The target is acyl-coenzyme A thioesterase THEM4 from Chloroflexota.

Target sequence: MTSTPPDAAGGFGESGIDPTLFEQYCFGCGRHNPIGLHLGFARDGDGDDAGVVAYYTPRREDQGFPEVMHGGLLSLLLDEAMGWAMYADRLFAVTAKMELRYRRPVGVESTLTIRARITRQRGRRIEAEATITDEHGVPLVDANALFIRMSPDAEARALASFRASGAA

Starting nanobody, numbered sequentially along the chain: EVQLQASGGGLVQPGGSLRLSCAASGIISKLNGMSWYRQAPGKQREVVATITRRGSTNYQDSVEGRFTISRDMAKNTVYLQMNSLKPEDTAVYFCNAEDLFKPYKDYWGQGTQVTVSS

Predicted structure:
């Protein structure tokens, strides 16, 4: 498998996210999925603008057109990041609508920075945004999405399911 | 070890109010989220309200608009304000906290009985 995000700190508390939550088979973030992307998210910032960040270097296997990352996988990176902006704060929601702007082609083998944050919450409607930038901060792809938060019982079951996947 | 102590239950008439408190013996900032559960005799325990570490709240449909979950970070305490109580709210109420740093670790308080009857 290609590189996963480096274990920047070697420690659980420096990322701000329980690393055992990645011990599962999700194609985006699961460390046990042998063909997955192995995204490792960490908290990004504090306060009301806080979100999550991950780093990813697209593999040859991620291509759409030659040497260019598949646009569908770019949408997956953004959706996963917005999901983790919620999961990191114990919010569990499903994507209702996602809108992307593809600004520039994304080459394989070039490290990307993926950031996401919640922009608005009203009842169970959660709005979020995410960006993919190159190593110089140049915007490559943007997304905005609407999510619908699960009921309290459904959230509790989702969290328990995450934890059970790691416990095995 | 974090211990949770729930209090504030009692007997009230329909339409009445109660405020439950859940005091934590440990540092609340090490908790990912806190919830109130309830369990009526012979029924499964259900989540009534949740408050996340950053203060986002979620409510069971049957209590939304009547119950309010809140917290006092200085006192390491979570509250459940219950207004417009109905007989179907009768249950033992439990507080629960989820550890931010220890996977698979929840903390549960002793229950407090709420009885809505006239």
């Amino acid at each position: 498998m290609t590189s996963t995000p480096p274990d920047a700190a070697g420690g659980f508390g420096e990322s701000g996210i329980d690393p055992t939550l990645f011990e599962q088979y999700c194609f985006g973030c699961g460390r046990h999925n042998p063909i997955g992307l192995h995204l490792g998210f960490a908290r990004d910032g504090d306060g009301d603008d806080a979100g999550v960040v991950a780093y990813y270097t697209p593999r040859r296997e991620d291509q759409g057109f030659p040497e260019v990352m598949h646009g569908g996988l770019l949408s997956l990176l953004l959706d996963e990041a917005m999901g983790w902006a919620m999961y990191a704060d114990r919010l569990f929601a499903v994507t209702a609508k996602m809108e992307l702007r593809y600004r520039r082609p994304v080459g394989v083998e070039s490290t990307l920075t993926i950031r996401a944050r919640i922009t608005r919450q009203r009842g169970r409607r959660i709005e979020a945004e995410a960006t993919i930038t190159d190593e110089h901060g140049v915007p490559l792809v943007d997304a905005n999405a609407l999510f619908i938060r699960m009921s309290p019982d459904a959230e509790a079951r989702a969290l328990a399911s995450f934890r059970a996947s790691g416990a095995a | 070890e974090v211990q949770l102590q729930a209090s504030g239950g009692g007997l009230v008439q329909p339409g009445g109010s109660l405020r439950l408190s859940c005091a934590a013996s440990g540092i609340i900032s090490k908790l990912n989220g806190m919830s109130w559960y309830r369990q009526a005799p012979g029924k499964q325990r259900e989540v009534v309200a949740t408050i996340t570490r950053r203060g986002s709240t979620n409510y069971q449909d049957s209590v939304e608009g009547r119950f309010t979950i809140s917290r006092d970070m200085a006192k390491n305490t979570v509250y459940l304000q219950m207004n417009s109580l109905k007989p179907e709210d009768t249950a033992v109420y439990f507080c629960n906290a989820e550890d931010l740093f220890k996977p698979y670790k929840d903390y549960w308080g002793q229950g407090t009985q709420v009885t809505v009857s006239s």

Every structure and binding outcome here is a prediction from a modeled interface, with nothing measured.

The first step, Arg53Tyr in the binder's CDR2, gives a large predicted loss against the starting design. Arg53 lies near the target's Arg43, so removing its charge might be expected to ease repulsion, yet the tyrosine variant cannot be placed reliably on the target. The contacts do not explain why, and the starting design remains the running best.

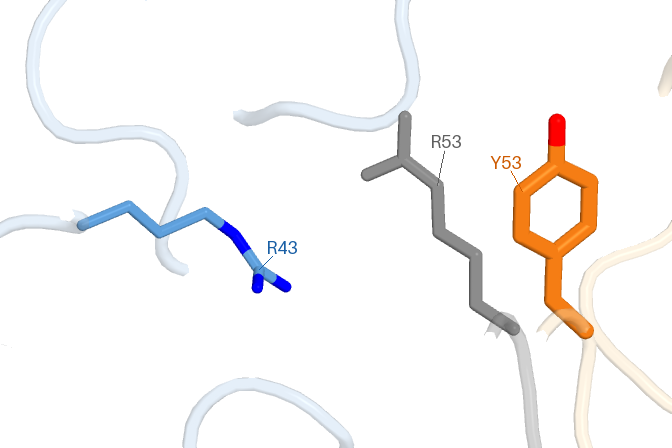
Arg53Tyr beside target Arg43, with the old side chain in gray, the new one in orange and the target in blue. Only one of the repeated predictions is pictured each time, with dashes for its possible hydrogen bonds; the text goes by what most predictions agree on, which may be fewer bonds.

Asn58Asp, also in CDR2, brings a large predicted loss. Asn58 hydrogen-bonds to the target's Arg124, Glu155 and Met150 backbone, and rests against its Arg149 and Pro152. The variant has no dependable binding position. Aspartate keeps the shape but cannot donate side-chain hydrogen bonds, and its charge may repel target Glu155.

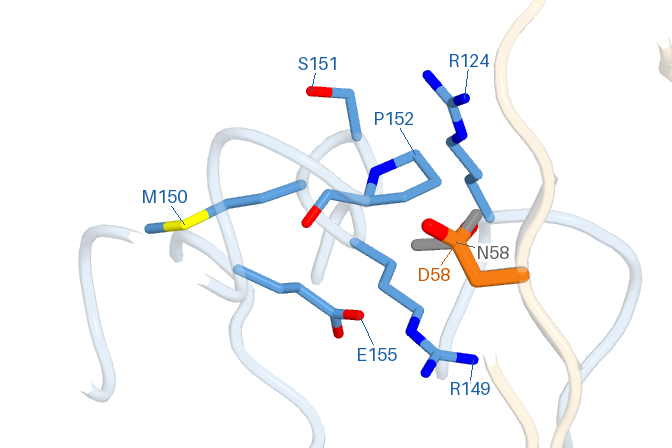
Asn58Asp overlaid on the earlier design's pose, among target Arg124, Met150 and Glu155.

Next door, Thr57Asp produces a predicted loss. The hydrogen bond to target Arg149 survives, since it uses the binder's backbone. Farther away, binder Glu98 gains a salt bridge to target Arg163, while binder Tyr104 loses its hydrogen bond to that residue's backbone and its contact with target Ala167. The cost may therefore be indirect.

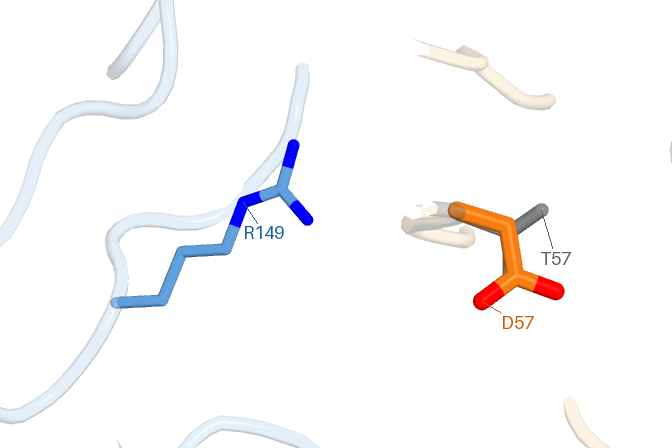
Thr57Asp next to target Arg149.

With Asn58Ile, the predicted loss is large, and the binder's placement becomes uncertain. A branched hydrocarbon cannot reproduce the amide's hydrogen bonds to target Arg124, Glu155 and Met150, and hydrophobic contact is apparently no replacement for them.

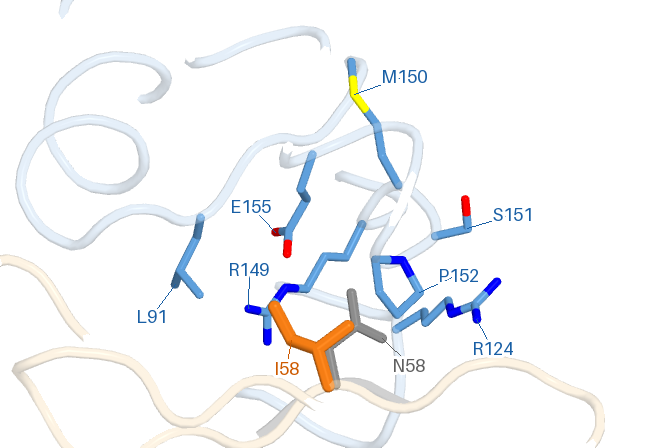
Asn58Ile overlaid on the earlier design's pose, with target Arg124, Arg149, Pro152 and Glu155.

In CDR3, Asp99Ser yields a predicted gain and becomes the running best. Both side chains only graze target Arg163. Binder Tyr104 picks up contact with target Asp18 while losing its links to target Ala167 and the Arg163 backbone, and binder Pro103 leaves target Thr20. A small neutral residue may let the loop settle differently, though no single contact explains the gain.

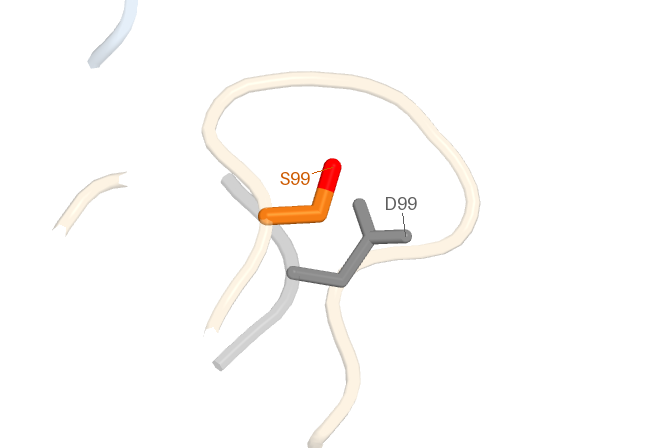
Asp99Ser, with no target residue close enough to be drawn.

Arg54Trp in CDR2, made on this new background, leads to a large predicted loss. Arg54 lies against target Asp89, forms a salt bridge with it and hydrogen-bonds to the backbone of target Gly47. A bulky neutral indole cannot supply the charge pairing, which may be why no convincing complex emerges.

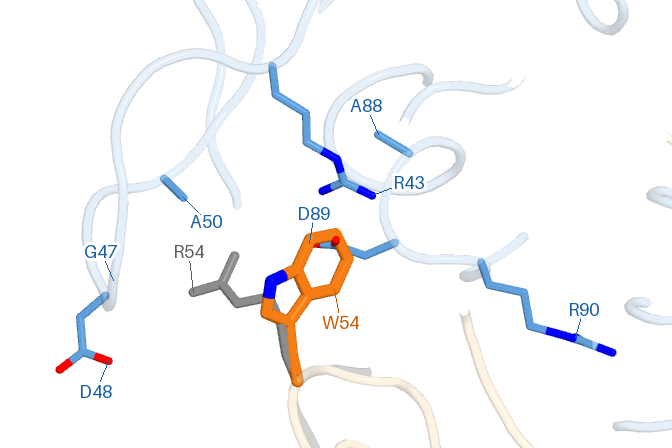
Arg54Trp overlaid on the earlier design's pose, near target Gly47, Asp48 and Asp89.

Thr50Tyr, at the start of CDR2, comes out as a large predicted loss. Threonine only brushes target Arg90 and Pro152, and the tyrosine variant finds no reliable fit. Light contact need not mean spare room: the ring probably crowds this part of the interface.

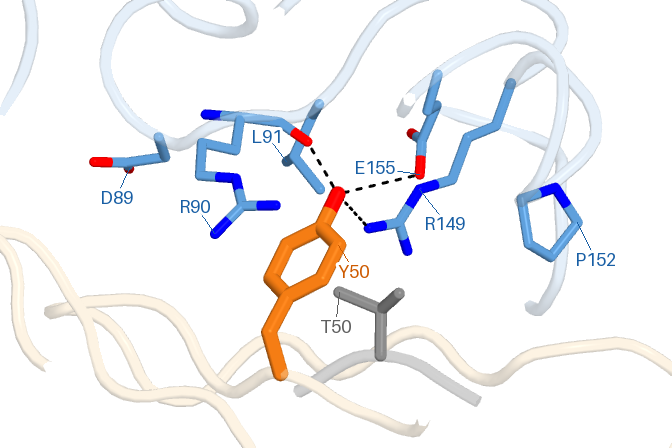
Thr50Tyr among target Arg90, Leu91, Arg149 and Pro152.

Ser56Thr in CDR2 results in a predicted loss. Serine hydrogen-bonds to target Gln121 and Arg149, whereas threonine makes only faint contact with them and with target Leu91, and the binder shifts position. The hydroxyl is still there, but the added methyl may keep it from pointing toward its partners.

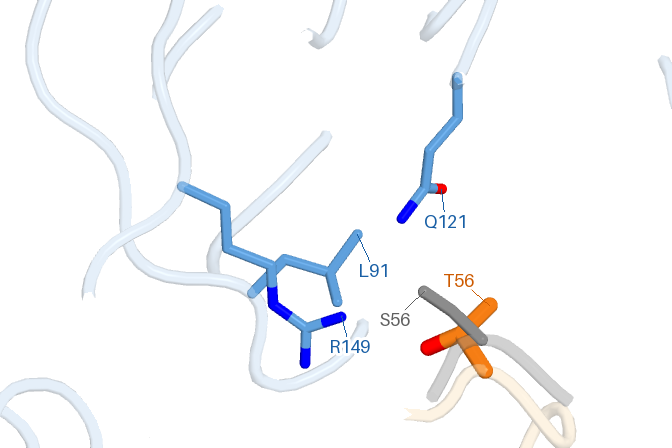
Ser56Thr with target Leu91, Gln121 and Arg149.

For Arg54Asn, the outcome is a large predicted loss, with no trustworthy placement. Asparagine is polar but short and neutral, so it cannot keep the salt bridge to target Asp89 and may not reach the target's Gly47 backbone. Excess bulk alone is thus unlikely to explain this position's sensitivity.

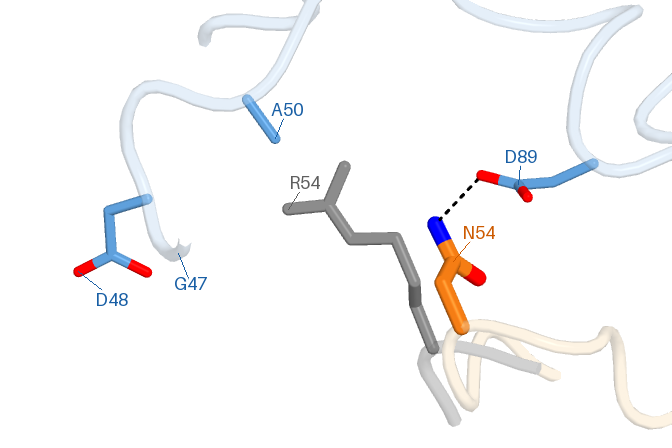
Arg54Asn near target Gly47, Asp48, Ala50 and Asp89.

Asn58Ser causes a large predicted loss and leaves the complex poorly defined. Serine can donate and accept hydrogen bonds, but one short hydroxyl probably cannot span target Arg124, Glu155 and the Met150 backbone. Together with aspartate and isoleucine, it suggests that this site needs both the reach and the bonding pattern of the amide.

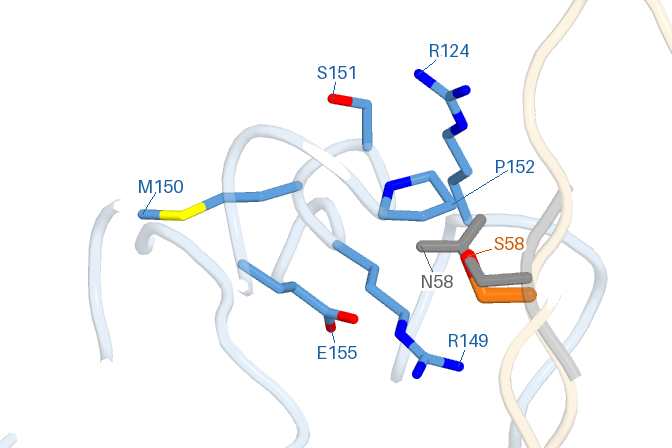
Asn58Ser among target Arg124, Met150 and Glu155.

In CDR1, Ser35Tyr registers a predicted loss. Old and new side chains alike just skim target Arg90, and binder Glu98 gains a salt bridge to target Arg163. These contacts leave the loss unexplained, and show that an extra salt bridge does not guarantee a better design.

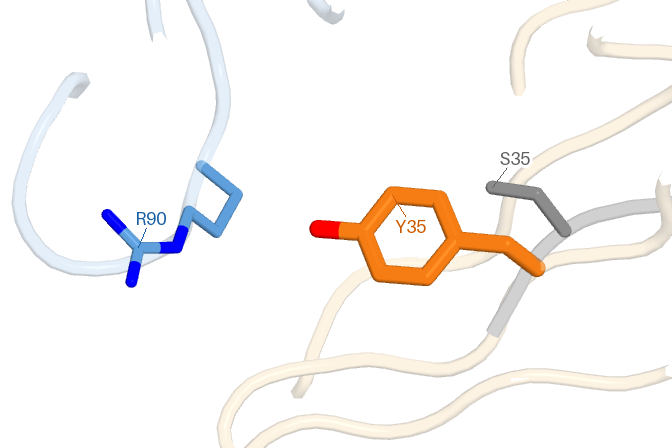
Ser35Tyr beside target Arg90.

Tyr104Arg in CDR3 leaves the prediction essentially unchanged. Tyrosine rests against target Asp18 and Pro19. Arginine instead forms a salt bridge with Asp18, hydrogen-bonds to target Thr20 and lies along target Leu21 and Arg163, while binder Asn32 gains contact with target Arg90. The cost of bringing a positive charge near Arg163 may offset these additions. The running best still carries only Asp99Ser.

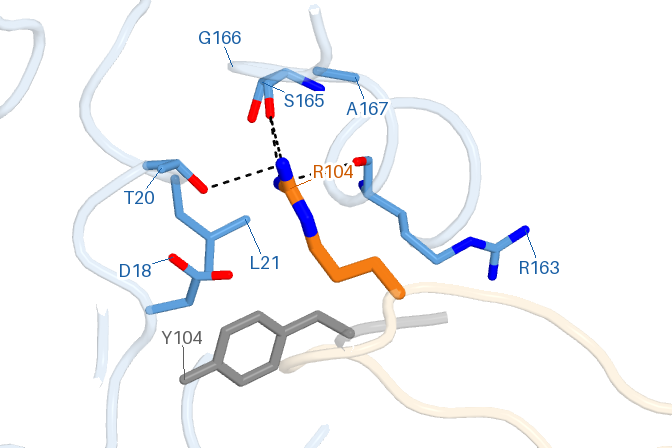
Tyr104Arg with target Asp18, Thr20, Leu21 and Arg163.

Thr52Tyr in CDR2 gives a large predicted loss. Threonine sits in light contact with target Asp89, Arg90, Leu91 and Arg149, and the variant cannot be positioned with any certainty. As at binder position 50, the space probably suits a small side chain better than a ring.

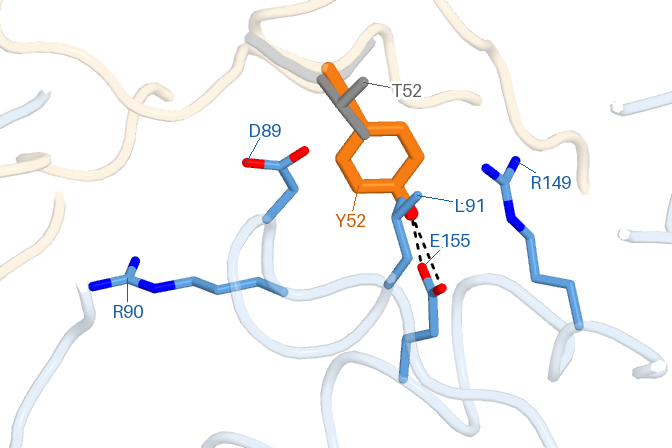
Thr52Tyr among target Asp89, Arg90, Leu91 and Arg149.

Glu98Asp in CDR3 delivers a predicted gain and joins Asp99Ser in the running best. The shorter acid keeps its close contact and salt bridge with target Arg90 and now also meets target Leu159, as does binder Leu100. Binder Arg54 gains contact with target Asp48, though it also nears the like charge of target Arg43. Holding the same charge pair on a shorter tether may draw the surfaces together.

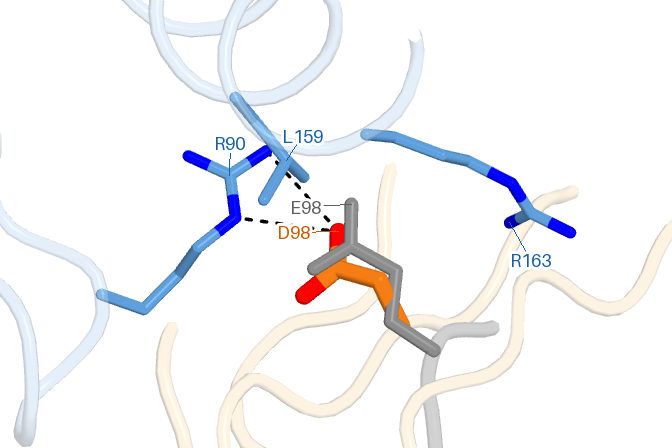
Glu98Asp with target Arg90, Leu159 and Arg163.

Ser56Gly incurs a large predicted loss. The hydrogen bonds to target Gln121 and Arg149 give way to marginal contact. Elsewhere, binder Thr52 loses its contact with target Arg90 and binder Leu100 its contact with target Leu159, while binder Arg54 moves away from target Arg43. Glycine and threonine both forfeit serine's hydrogen bonds, suggesting that these help seat the binder.

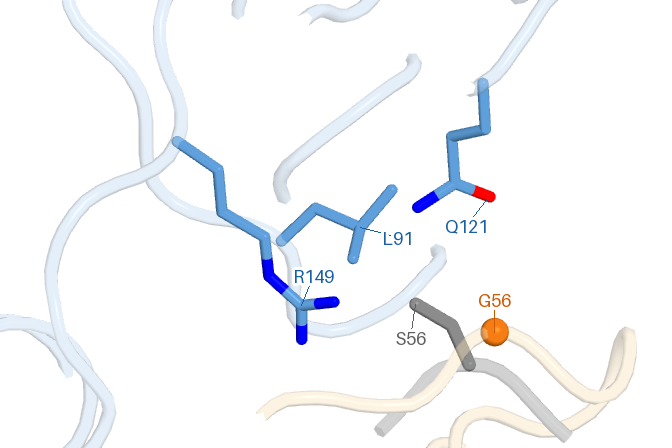
Ser56Gly near target Leu91, Gln121 and Arg149.

Tyr104Asn brings a predicted gain and is carried into the running best. Going into this step, the tyrosine lies against target Asp18, Leu21 and Arg163. Asparagine gives up Leu21, keeps the other contacts and adds a hydrogen bond to Arg163. A compact neutral amide may suit this spot between opposite charges better than either a ring or the arginine tried earlier on a different background.

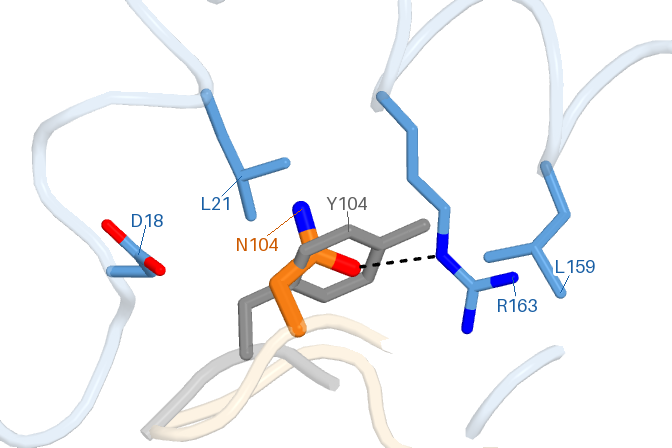
Tyr104Asn with target Asp18, Leu21, Leu159 and Arg163.

Arg54Tyr produces a large predicted loss, and no reliable bound arrangement is found. In the running best, Arg54 contacts target Asp48, hydrogen-bonds to its backbone and keeps the salt bridge to target Asp89. Tyrosine, tryptophan and asparagine all lack the positive charge that this acidic patch appears to need.

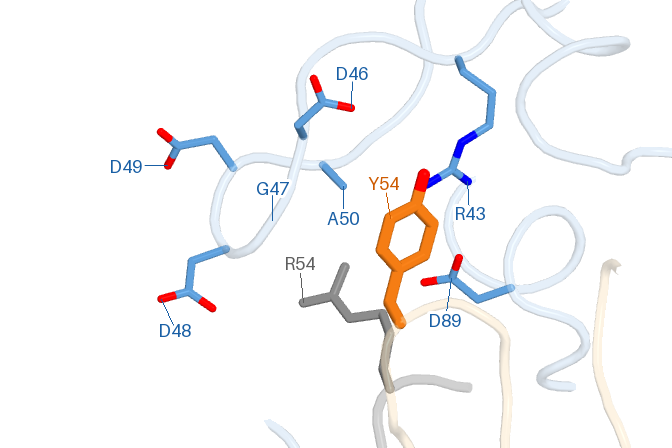
Arg54Tyr near target Arg43, Asp48 and Asp89.

Phe101Leu in CDR3 is predicted to be about neutral and is not kept. Phenylalanine lies against target Gly16, Ile17 and Ala88, and leucine retains Gly16 and Ile17. A smaller hydrophobic side chain seems sufficient, with the Ala88 contact adding little.

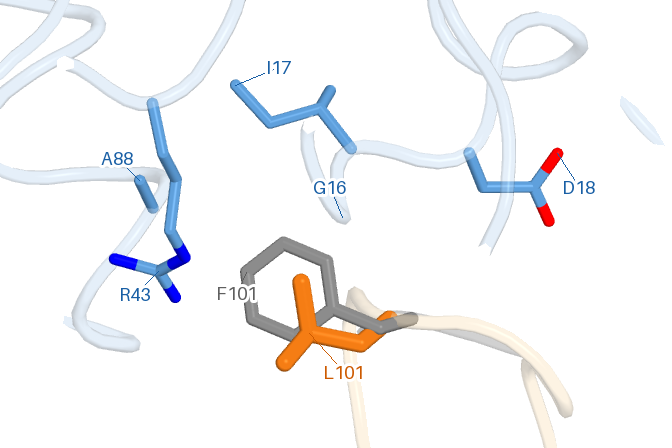
Phe101Leu beside target Gly16, Ile17 and Ala88.

The best design overall is Glu98Asp/Asp99Ser/Tyr104Asn, a large predicted gain over the start, with an interface modeled at moderate confidence.

Final sequence: EVQLQASGGGLVQPGGSLRLSCAASGIISKLNGMSWYRQAPGKQREVVATITRRGSTNYQDSVEGRFTISRDMAKNTVYLQMNSLKPEDTAVYFCNADSLFKPNKDYWGQGTQVTVSS

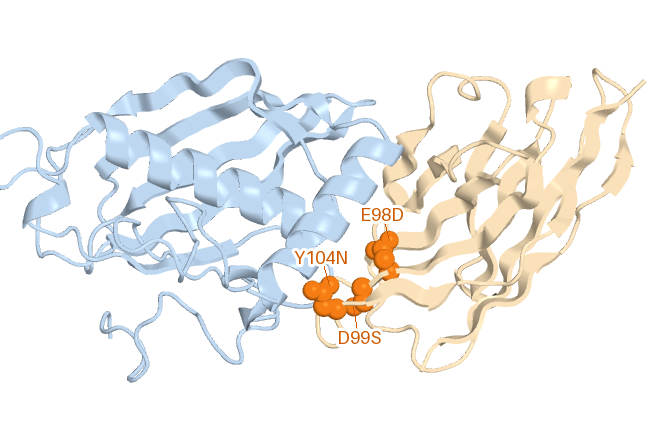
The whole final complex, with the target in pale blue, the binder in pale orange and the side chains of Glu98Asp/Asp99Ser/Tyr104Asn as orange spheres.

Against this target, the predictions favor preserving the binder's CDR2. That means arginine at 54 for target Asp89, serine at 56 for target Gln121 and Arg149, and asparagine at 58 for target Arg124, Glu155 and Met150. They also favor keeping binder Arg53 and the threonines at 50, 52 and 57, although each was compared with only one alternative. Binder Val47, Asp61 and Asp106 meet target Asp153, Arg124 and Arg163, respectively, but were never varied.

In CDR3, the predictions favor compact polar side chains: a short acid at 98 for target Arg90, serine at 99, and a neutral amide at 104 for target Arg163. Either phenylalanine or leucine serves at 101. They disfavor tyrosine at binder positions 35, 50, 52 and 53, an acid at 57 or 58, removal of the positive charge at 54, and even conservative substitutions that disturb the hydrogen bonds at 56 and 58.